# Mutating a nanobody against a Bacteroidales phosphatase domain

The surface this nanobody covered was a helical patch on a PPM-type phosphatase domain-containing protein from Bacteroidales. It mixed hydrophobic side chains with polar and charged ones, including a pair of neighbouring aspartates. All structures and outcomes here came from computer predictions, with nothing measured in an experiment.

Target sequence: MRYVYNQTVKGASHADAGKECQDASLSWTDDDLAIIVVSDGHSGEKHSNSATGAALASQITQNHLREFCNDVDAKWLSHQSDDNIKRLCTSILAEWTREIDELEEGADIVSYGCTLIAFAQTKHFWFALQIGDGRCVMQNKAGEWIQPIPWDDRCILNMTTSLCDENAANEFRFAYGDVESIPKAVFLCSDGIDGTFGSGELLYGFYGNIIKSINDDGIENVVSQLPEVLSHYSRTVSKDDMSIAFVLNDT

Starting nanobody: QVQLQESGGGLVQAGGSLRLSCTTSGFTSDIQSVSWFRQAPGEEREFVGAIKKRSGGTDYADSVKGRFTISRDNAKNTFYLQMNSLKTEDTAVYYCAASKYLIPLPIDDYDYWGQGTQVTVSS

Predicted complex (target, then binder):
């Protein structure tokens, strides 16, 4: 049984300040396709519309990934995959920019700044794309935890790449594979979750605990508690907005 | 509120076995999982393993897999840590912790803790 899920909770510091959540997440699935998306809106005075920016980025990305994956020629992904994913990323950025201009003519794009991570799989292939921080983590068929997208050393402290960067089209990173490498599990998170654990081992442990608990107690029982678990970690550790999205394939 | 009490600690020679107990009392209907942690002198508290109260599903840290077994007796509100093939590296104060969450937390961020019981493994 395949499970697809997303959850975003407002962080403790935004709740205490009477501010909105600046994270967004979406998931979508049918018989053949699974899509998960996470976007983290930048904090600070110059990013005053970042919650809207993140919400738009998530919805636009889900729509573009659905269209891309439903193309009957998607089997060509194995031939010019880098160029095809780069065009997909550029089309997402272009629409994100255009929709912001439609909301606010002449808008300062920086005020909407956010990150983006997404994963899609079909029966034939998978891919992931990312700009900014946050983390894409997979458990491969051998049961090993891997991070398929190359890390960007510019994402340290409060610094990250962004959809609002002047050079954003060249800042996307990505990974992909064919049917033989479709993972057992994929998790996307915003930096609130990533920062909670402080190490890959602890983060992988948390994801492994989610999987084990779903196998022991069922999906509905586990996902019904995730909002409270994430709120607990925000309150006690990171204070940040918390987003998680995952695909669990049959195991 | 929930109260936890560990027992069964002591001195044991390497290769030996020991069973710890964690008895829970109070509003125990809110407990969904019990975890065991340990802390050696000068070290951070370390996750050992967990058990789901209802399903009995268990999970273990890699350092103890195959040697330690967690079990439960729901009628007695008691959780057990069976420790076999003990090593000197297993010397620590052992704690049980209870959570209202099904997902065992891999860090020591729990609301309810016992007082701890000392386990000393001699060479």
């Amino acid at each position: 049984m395949r499970y697809v899920y997303n959850q975003t909770v407002k962080g403790a510091s935004h709740a205490d300040a009477g501010k909105e959540c600046q994270d967004a997440s979406l998931s979508w699935t049918d018989d053949d396709l699974a899509i998960i998306v996470v976007s983290d809106g930048h904090s600070g005075e110059k990013h005053s519309n970042s919650a809207t920016g993140a919400a738009l980025a998530s919805q636009i990305t889900q729509n573009h990934l659905r269209e891309f994956c439903n193309d009957v020629d998607a089997k060509w992904l194995s031939h010019q995959s880098d160029d095809n994913i780069k065009r997909l990323c550029t089309s997402i950025l272009a629409e994100w920019t255009r929709e912001i201009d439609e909301l606010e003519e002449g808008a300062d794009i920086v005020s909407y700044g956010c990150t983006l991570i997404a994963f899609a799989q079909t029966k034939h292939f998978w891919f992931a794309l990312q700009i900014g921080d946050g983390r894409c983590v997979m458990q491969n068929k051998a049961g090993e935890w891997i991070q398929p997208i190359p890390w960007d050393d510019r994402c340290i402290l409060n610094m990250t790449t962004s959809l609002c960067d002047e050079n954003a089209a060249n800042e996307f990173r990505f990974a992909y594979g064919d049917v033989e490498s479709i993972p057992k599990a994929v998790f996307l998170c915003s930096d609130g979750i990533d920062g909670t654990f402080g190490s890959g081992e602890l983060l992988y442990g948390f994801y492994g605990n989610i999987i084990k608990s779903i196998n022991d107690d069922g999906i509905e029982n586990v996902v019904s508690q995730l909002p409270e678990v994430l709120s607990h970690y925000s309150r006690t550790v990171s204070k940040d907005d918390m987003s998680i999205a995952f695909v669990l394939n049959d195991t | 509120q929930v109260q936890l009490q560990e027992s069964g600690g002591g001195l044991v020679q390497a290769g030996g076995s020991l069973r710890l107990s964690c008895t829970t009392s109070g509003f125990t209907s809110d407990i969904q999982s019990v975890s065991w942690f340990r802390q050696a002198p000068g070290e951070e508290r370390e996750f050992v393993g967990a058990i789901k109260k209802r399903s009995g599903g268990t999970d273990y840290a890699d350092s103890v897999k195959g040697r330690f077994t967690i079990s439960r007796d729901n009628a007695k509100n008691t959780f057990y840590l069976q420790m076999n093939s003990l090593k000197t590296e297993d010397t620590a104060v052992y704690y049980c912790a209870a959570s209202k969450y099904l997902i065992p937390l891999p860090i020591d961020d729990y609301d309810y803790w016992g007082q701890g019981t000392q386990v000393t493994v001699s060479s």

Numbering runs sequentially along each chain and follows no antibody scheme. Every residue named with a number above 200 belongs to the target, and the rest to the nanobody. At the start, the CDR2 loop met the target between Lys212 and Asp217, while CDR3 lay across residues including Asn209, Ile210, Leu226 and Tyr233.

1. The first mutant carried Pro104→Arg in CDR3, where proline had rested against Asn209 and made a backbone hydrogen bond to it. Predicted affinity rose sharply, making this the best design so far. Arginine kept those contacts and added a side-chain hydrogen bond to Asn209, which may have helped, as may release from proline's rigid backbone.

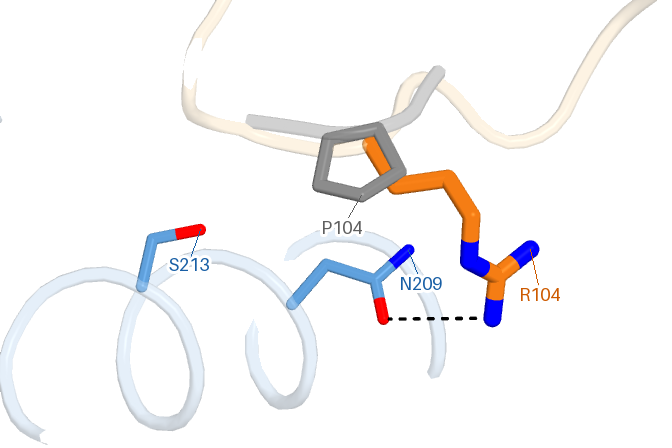
Pro104→Arg beside Asn209 and Ser213, with the old side chain in gray, the new one in orange and target residues in blue. The close-ups each come from a single predicted structure, whose polar contacts are dashed; the text follows the consensus of the predictions, so the two can differ.

2. Thr58→Leu in CDR2 was paired with Arg104→Asn. Thr58 had made a backbone hydrogen bond to Lys212, and Arg104 had held Asn209. The modelled complex was destabilized, and neither mutation was kept. The backbone bonds survived, but the shorter asparagine lost arginine's other contacts with Asn209, a plausible cost that could not be separated from the leucine's effect.

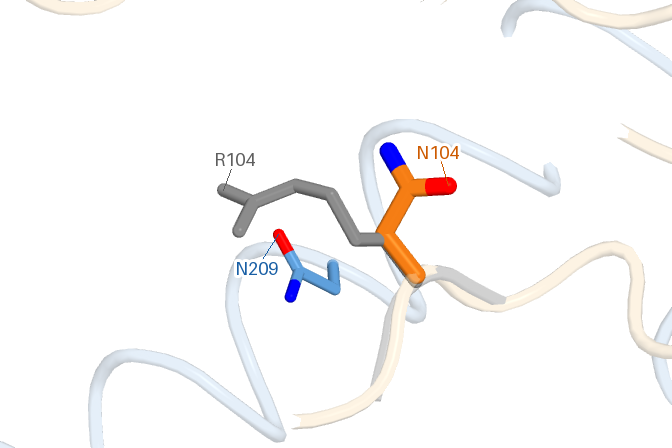
Arg104→Asn beside target Asn209.

3. Next came Asp30→Ser in CDR1 and Lys52→Ser in CDR2. Asp30 had no lasting target contact, whereas Lys52 had hydrogen-bonded to Ser213 and formed salt bridges with Asp216 and Asp217. This mutant was predicted to bind more strongly, and both mutations were carried forward. Ser52 hydrogen-bonded to Asp217, Ser55 gained a backbone bond to it, and Arg54 settled against Asp217 and Asn221. A smaller residue may have let CDR2 fit more closely, though Ser30, still off the interface, could also have contributed.

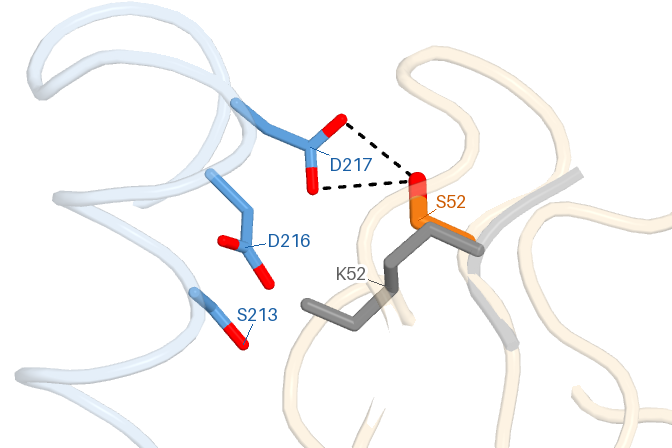
Lys52→Ser with target Ser213, Asp216 and Asp217.

4. Lys100→Ser and Leu105→Ile both changed CDR3. Lys100 had made a salt bridge with Glu228 and a backbone bond to Gln225, and Leu105 had leaned on Tyr233. The prediction classed the pair as affinity-reducing. Ser100 only grazed Gln225, Ile105 scarcely reached Tyr233, and Asp109 lost its bond to His232. Either mutation could have been responsible.

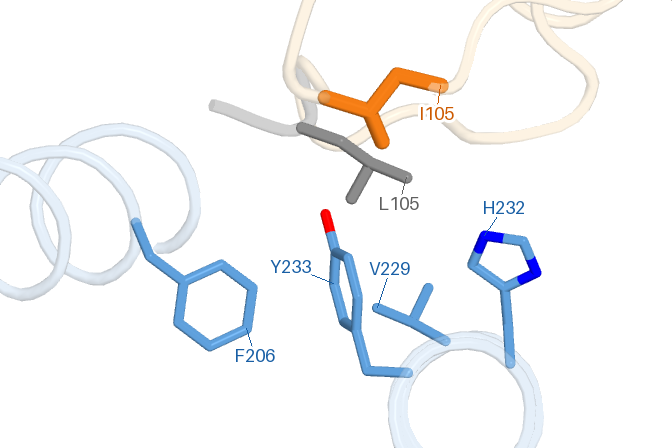
Leu105→Ile, from the double mutant, among target Phe206, Val229, His232 and Tyr233.

5. Leu105→Ile was also made alone, again replacing the leucine that lay against Tyr233. It was a weaker predicted binder than the best design so far. Isoleucine hardly touched the tyrosine, suggesting that side-chain shape mattered here: it is about as hydrophobic as leucine but branches closer to the backbone.

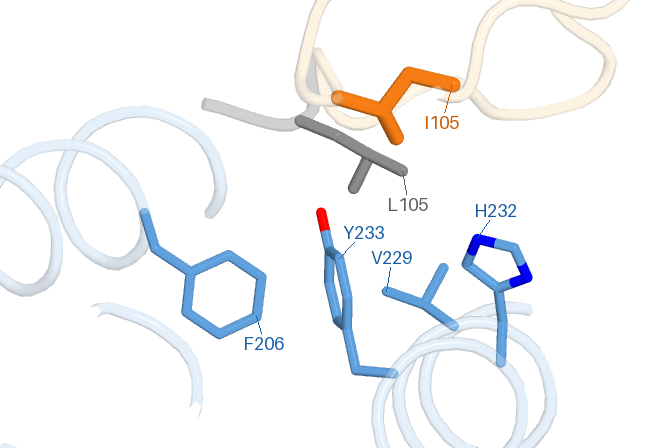
Leu105→Ile alone, among target Phe206, Val229, His232 and Tyr233.

6. Arg104→Phe put an aromatic ring where arginine had packed against and bonded to Asn209. Computed affinity was lowered. Only the backbone bond remained at this position, and Lys100 lost its salt bridge with Glu228. A nonpolar ring was probably a poor partner for the target's amide.

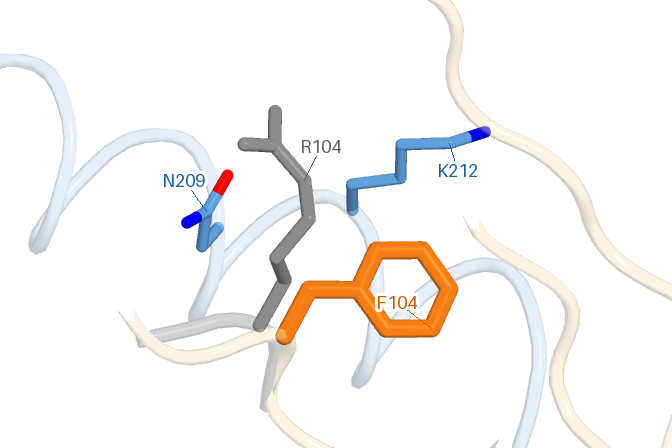
Arg104→Phe near target Asn209 and Lys212.

7. Ile103→Ser changed the CDR3 residue nestled among Asn209, Ile210, Val222 and Leu226. The modelled complex was greatly destabilized. The mutant could not be placed reliably, so its contacts were unknown, but a small polar serine would be expected to leave this largely hydrophobic site unfilled.

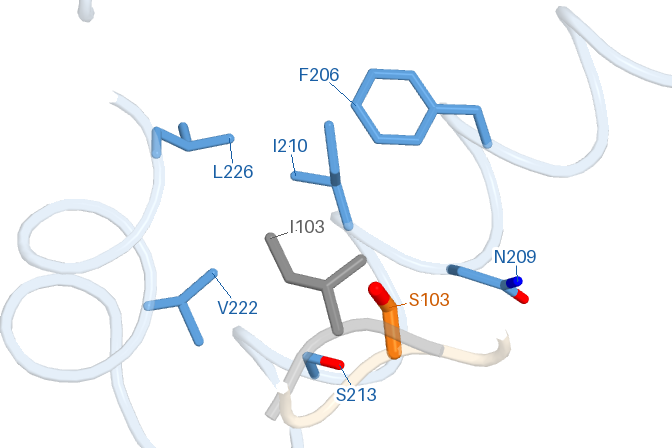
Ile103→Ser laid onto the earlier design's pose, with target residues including Ile210, Val222 and Leu226.

8. Arg104→Pro restored the starting residue in place of the arginine engaging Asn209. This mutant was predicted to bind far more weakly than the best design so far. The side-chain bond to Asn209 vanished and Arg54 came away from Asp217 and Asn221. Contacts gained elsewhere with Leu202 and Thr236 apparently did not compensate.

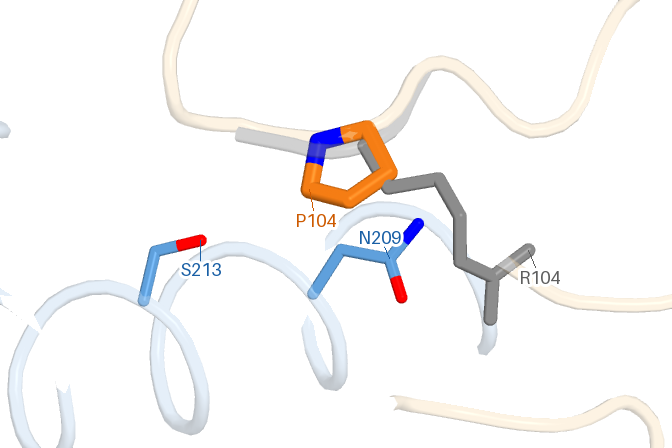
Arg104→Pro beside target Asn209 and Ser213.

9. Ser55→Glu altered a CDR2 serine that had hydrogen-bonded to Asp217 through backbone and side chain. The mutation was computed to be strongly affinity-reducing. No dependable pose emerged, but a longer, negatively charged side chain may have been both crowded and repelled beside Asp216 and Asp217.

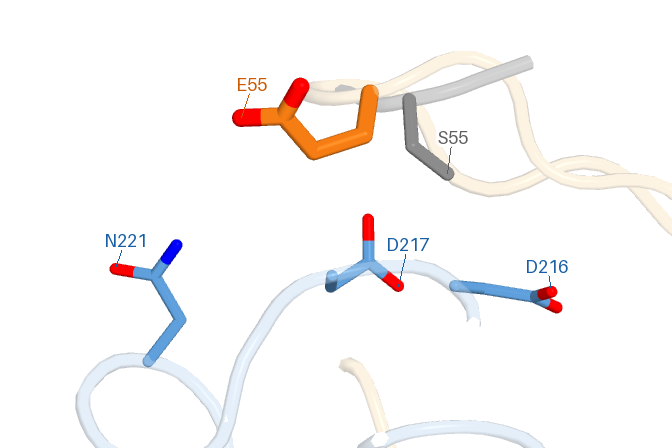
Ser55→Glu with target Asp216, Asp217 and Asn221.

10. Arg104→His replaced the arginine at Asn209 with a shorter, polar ring. The result was a weaker predicted binder. Histidine preserved the packing and backbone bond but not the side-chain hydrogen bond, perhaps for lack of arginine's reach and flexibility.

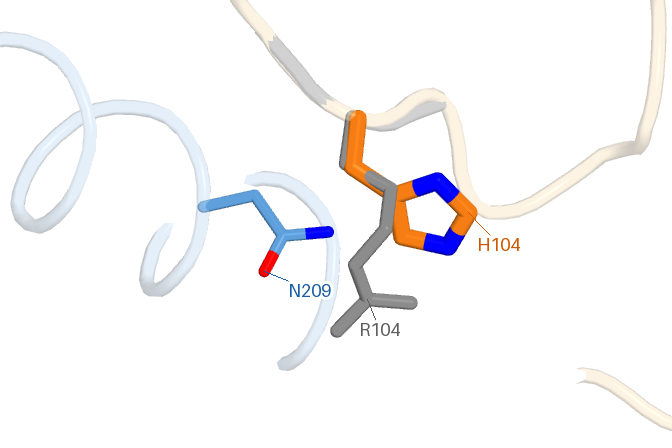
Arg104→His beside target Asn209.

11. Ser55→Asn exchanged the hydroxyl bonded to Asp217 for a neutral amide. Predicted affinity fell steeply. Asparagine bonded to Asp217 and to the backbone of Asp216, but serine's backbone bond to Asp217 was gone. Since no charge was added, size or geometry seemed the likelier problem.

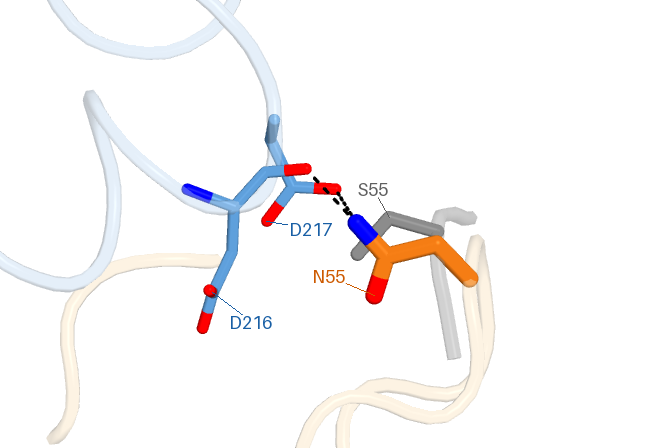
Ser55→Asn with target Asp216 and Asp217.

12. Tyr101→Phe and Asp109→Leu were combined in CDR3. Tyr101 had lain against Glu228 and Val229, and Asp109 had hydrogen-bonded to His232. In the model, the complex was destabilized. Phe101 kept the packing and added Gln225, while Leu109 made a backbone bond to His232 and touched Tyr233 and Val237. Elsewhere, some contacts formed and others broke, including the Lys100 bond to Gln225. These mixed changes offered no clear explanation.

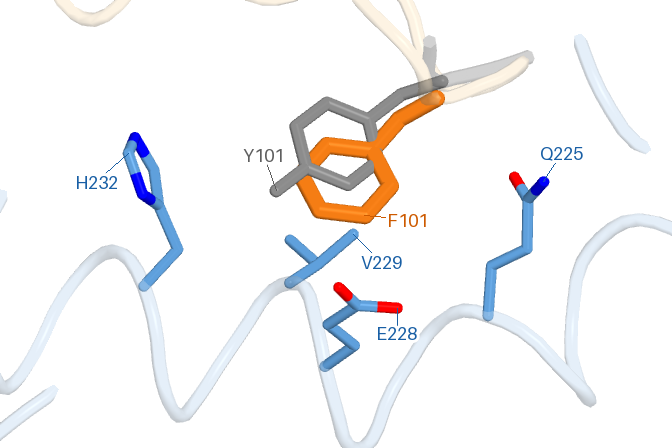
Tyr101→Phe among target Gln225, Glu228, Val229 and His232.

13. Asp109→Phe replaced the same His232-bonded aspartate with an aromatic ring. This mutant was predicted to bind more strongly and became the best design so far. Phe109 packed against Val229, His232 and Tyr233, a surface that probably suited a ring better than a carboxylate. Leu105 shifted from Tyr233 to Val229, and Tyr101 gained a hydrogen bond to Glu228. Arg104 lost its side-chain bond to Asn209, so that bond was evidently not essential.

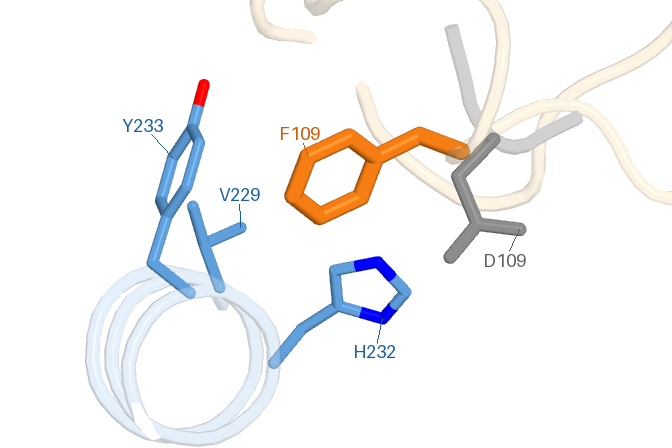
Asp109→Phe with target Val229, His232 and Tyr233, the old binder laid onto the new pose.

14. Ser55→Gln put a longer amide in place of the serine bonded to Asp217. It was classed as affinity-reducing in the prediction. Glutamine rested on Asp216 instead, and neighbouring Arg54 lost its salt bridge and hydrogen bond with Asp217. Again, the loop seemed to need a small residue here.

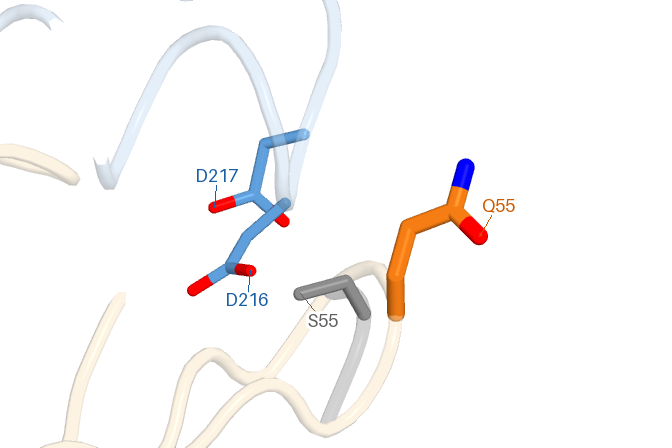
Ser55→Gln with target Asp216 and Asp217.

15. Tyr101→Val came with Leu102→Tyr in CDR3. Tyr101 had covered Gln225, Glu228 and Val229, while Leu102 had touched Asp217 and Asn221 and made backbone bonds to Ser213 and Gln225. The mutant was a much weaker predicted binder. Val101 lost Glu228, and Tyr102 bonded to Asp216 while giving up the backbone bond to Ser213. CDR2 also lost contacts with Asp217, possibly displaced by the bulkier tyrosine, though neither mutation was tested alone.

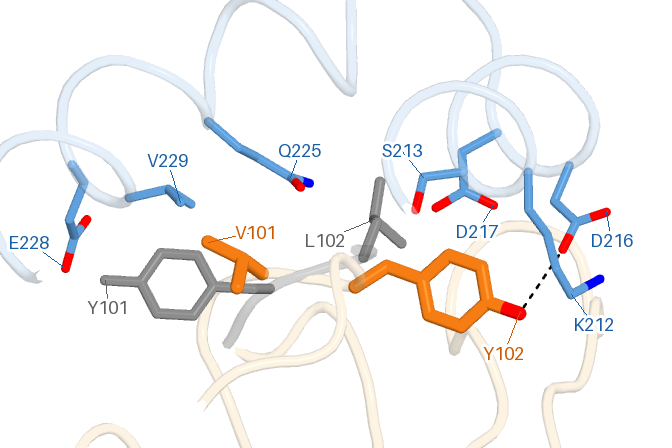
Tyr101→Val and Leu102→Tyr with target residues including Ser213, Asp216, Gln225 and Glu228.

16. Lys100→Asn removed the charge that had paired with Glu228. Predicted affinity was essentially neither raised nor lowered, and lysine stayed. Asparagine retained the backbone bond to Gln225, while the salt bridge and Tyr101's bond to Glu228 disappeared, suggesting that these bonds to Glu228 added little overall.

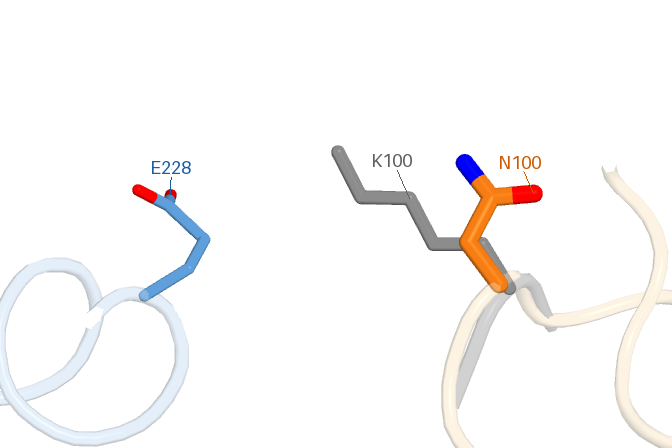
Lys100→Asn beside target Glu228.

17. Gly57→Thr and Asp59→Asn changed CDR2, where Gly57 had only brushed Asp216 and Asp59 had rested against Lys212. The modelled complex was strongly destabilized. Thr57 packed against and bonded to Asp216, and Asn59 stayed on Lys212, but Arg54 lost its salt bridge and hydrogen bond with Asp217. Losing glycine's flexibility or the negative charge beside Lys212 could each have mattered.

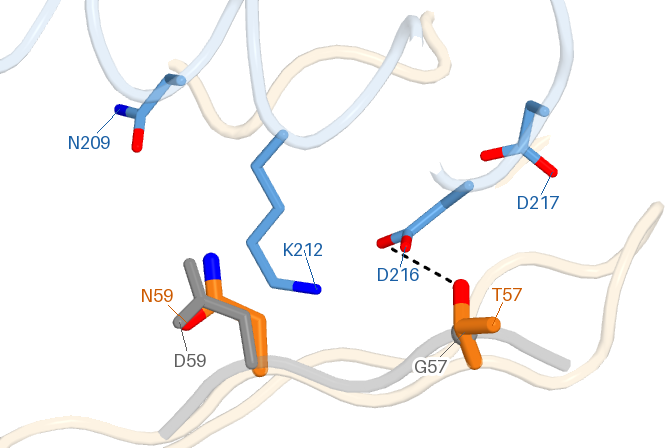
Gly57→Thr and Asp59→Asn with target Asn209, Lys212, Asp216 and Asp217.

The best design overall was mutant 13, carrying Asp30→Ser, Lys52→Ser, Pro104→Arg and Asp109→Phe. Its interface was confidently modelled, and its predicted binding was far better than that of the start.

Final nanobody: QVQLQESGGGLVQAGGSLRLSCTTSGFTSSIQSVSWFRQAPGEEREFVGAISKRSGGTDYADSVKGRFTISRDNAKNTFYLQMNSLKTEDTAVYYCAASKYLIRLPIDFYDYWGQGTQVTVSS

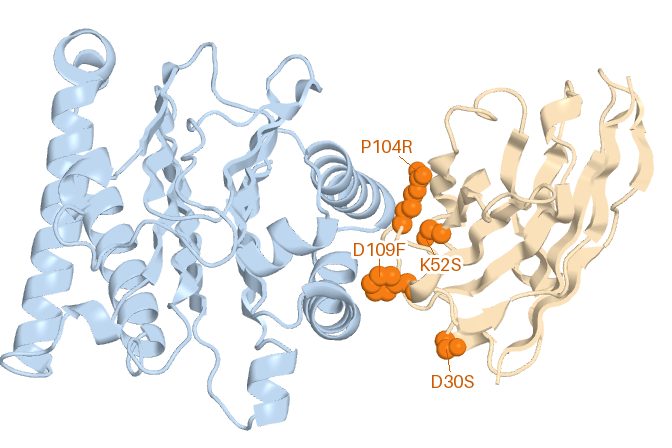
The whole final complex, with the target in pale blue, the nanobody in pale orange and side chains that differ from the start as orange spheres.

Against this target, the predictions favored a CDR3 with well-fitted hydrophobic side chains: isoleucine at 103 against Ile210, Val222 and Leu226, leucine over isoleucine at 105, and phenylalanine at 109 against Val229, His232 and Tyr233. At 104, beside Asn209, they preferred long, polar arginine to histidine, phenylalanine and especially proline. Position 100 tolerated asparagine and the loss of its salt bridge, whereas changing Tyr101 and Leu102 together to valine and tyrosine was costly.

In CDR2, they favored a close fit around Asp217, with small serines at 52 and 55 flanking Arg54, although Ser52 was only tested alongside Ser30. The changes to avoid were larger residues at 55 and the pairing of Thr57 with Asn59. Mutants that gained contact with Asp216 while loosening the loop's hold on Asp217 were consistently predicted to bind more weakly.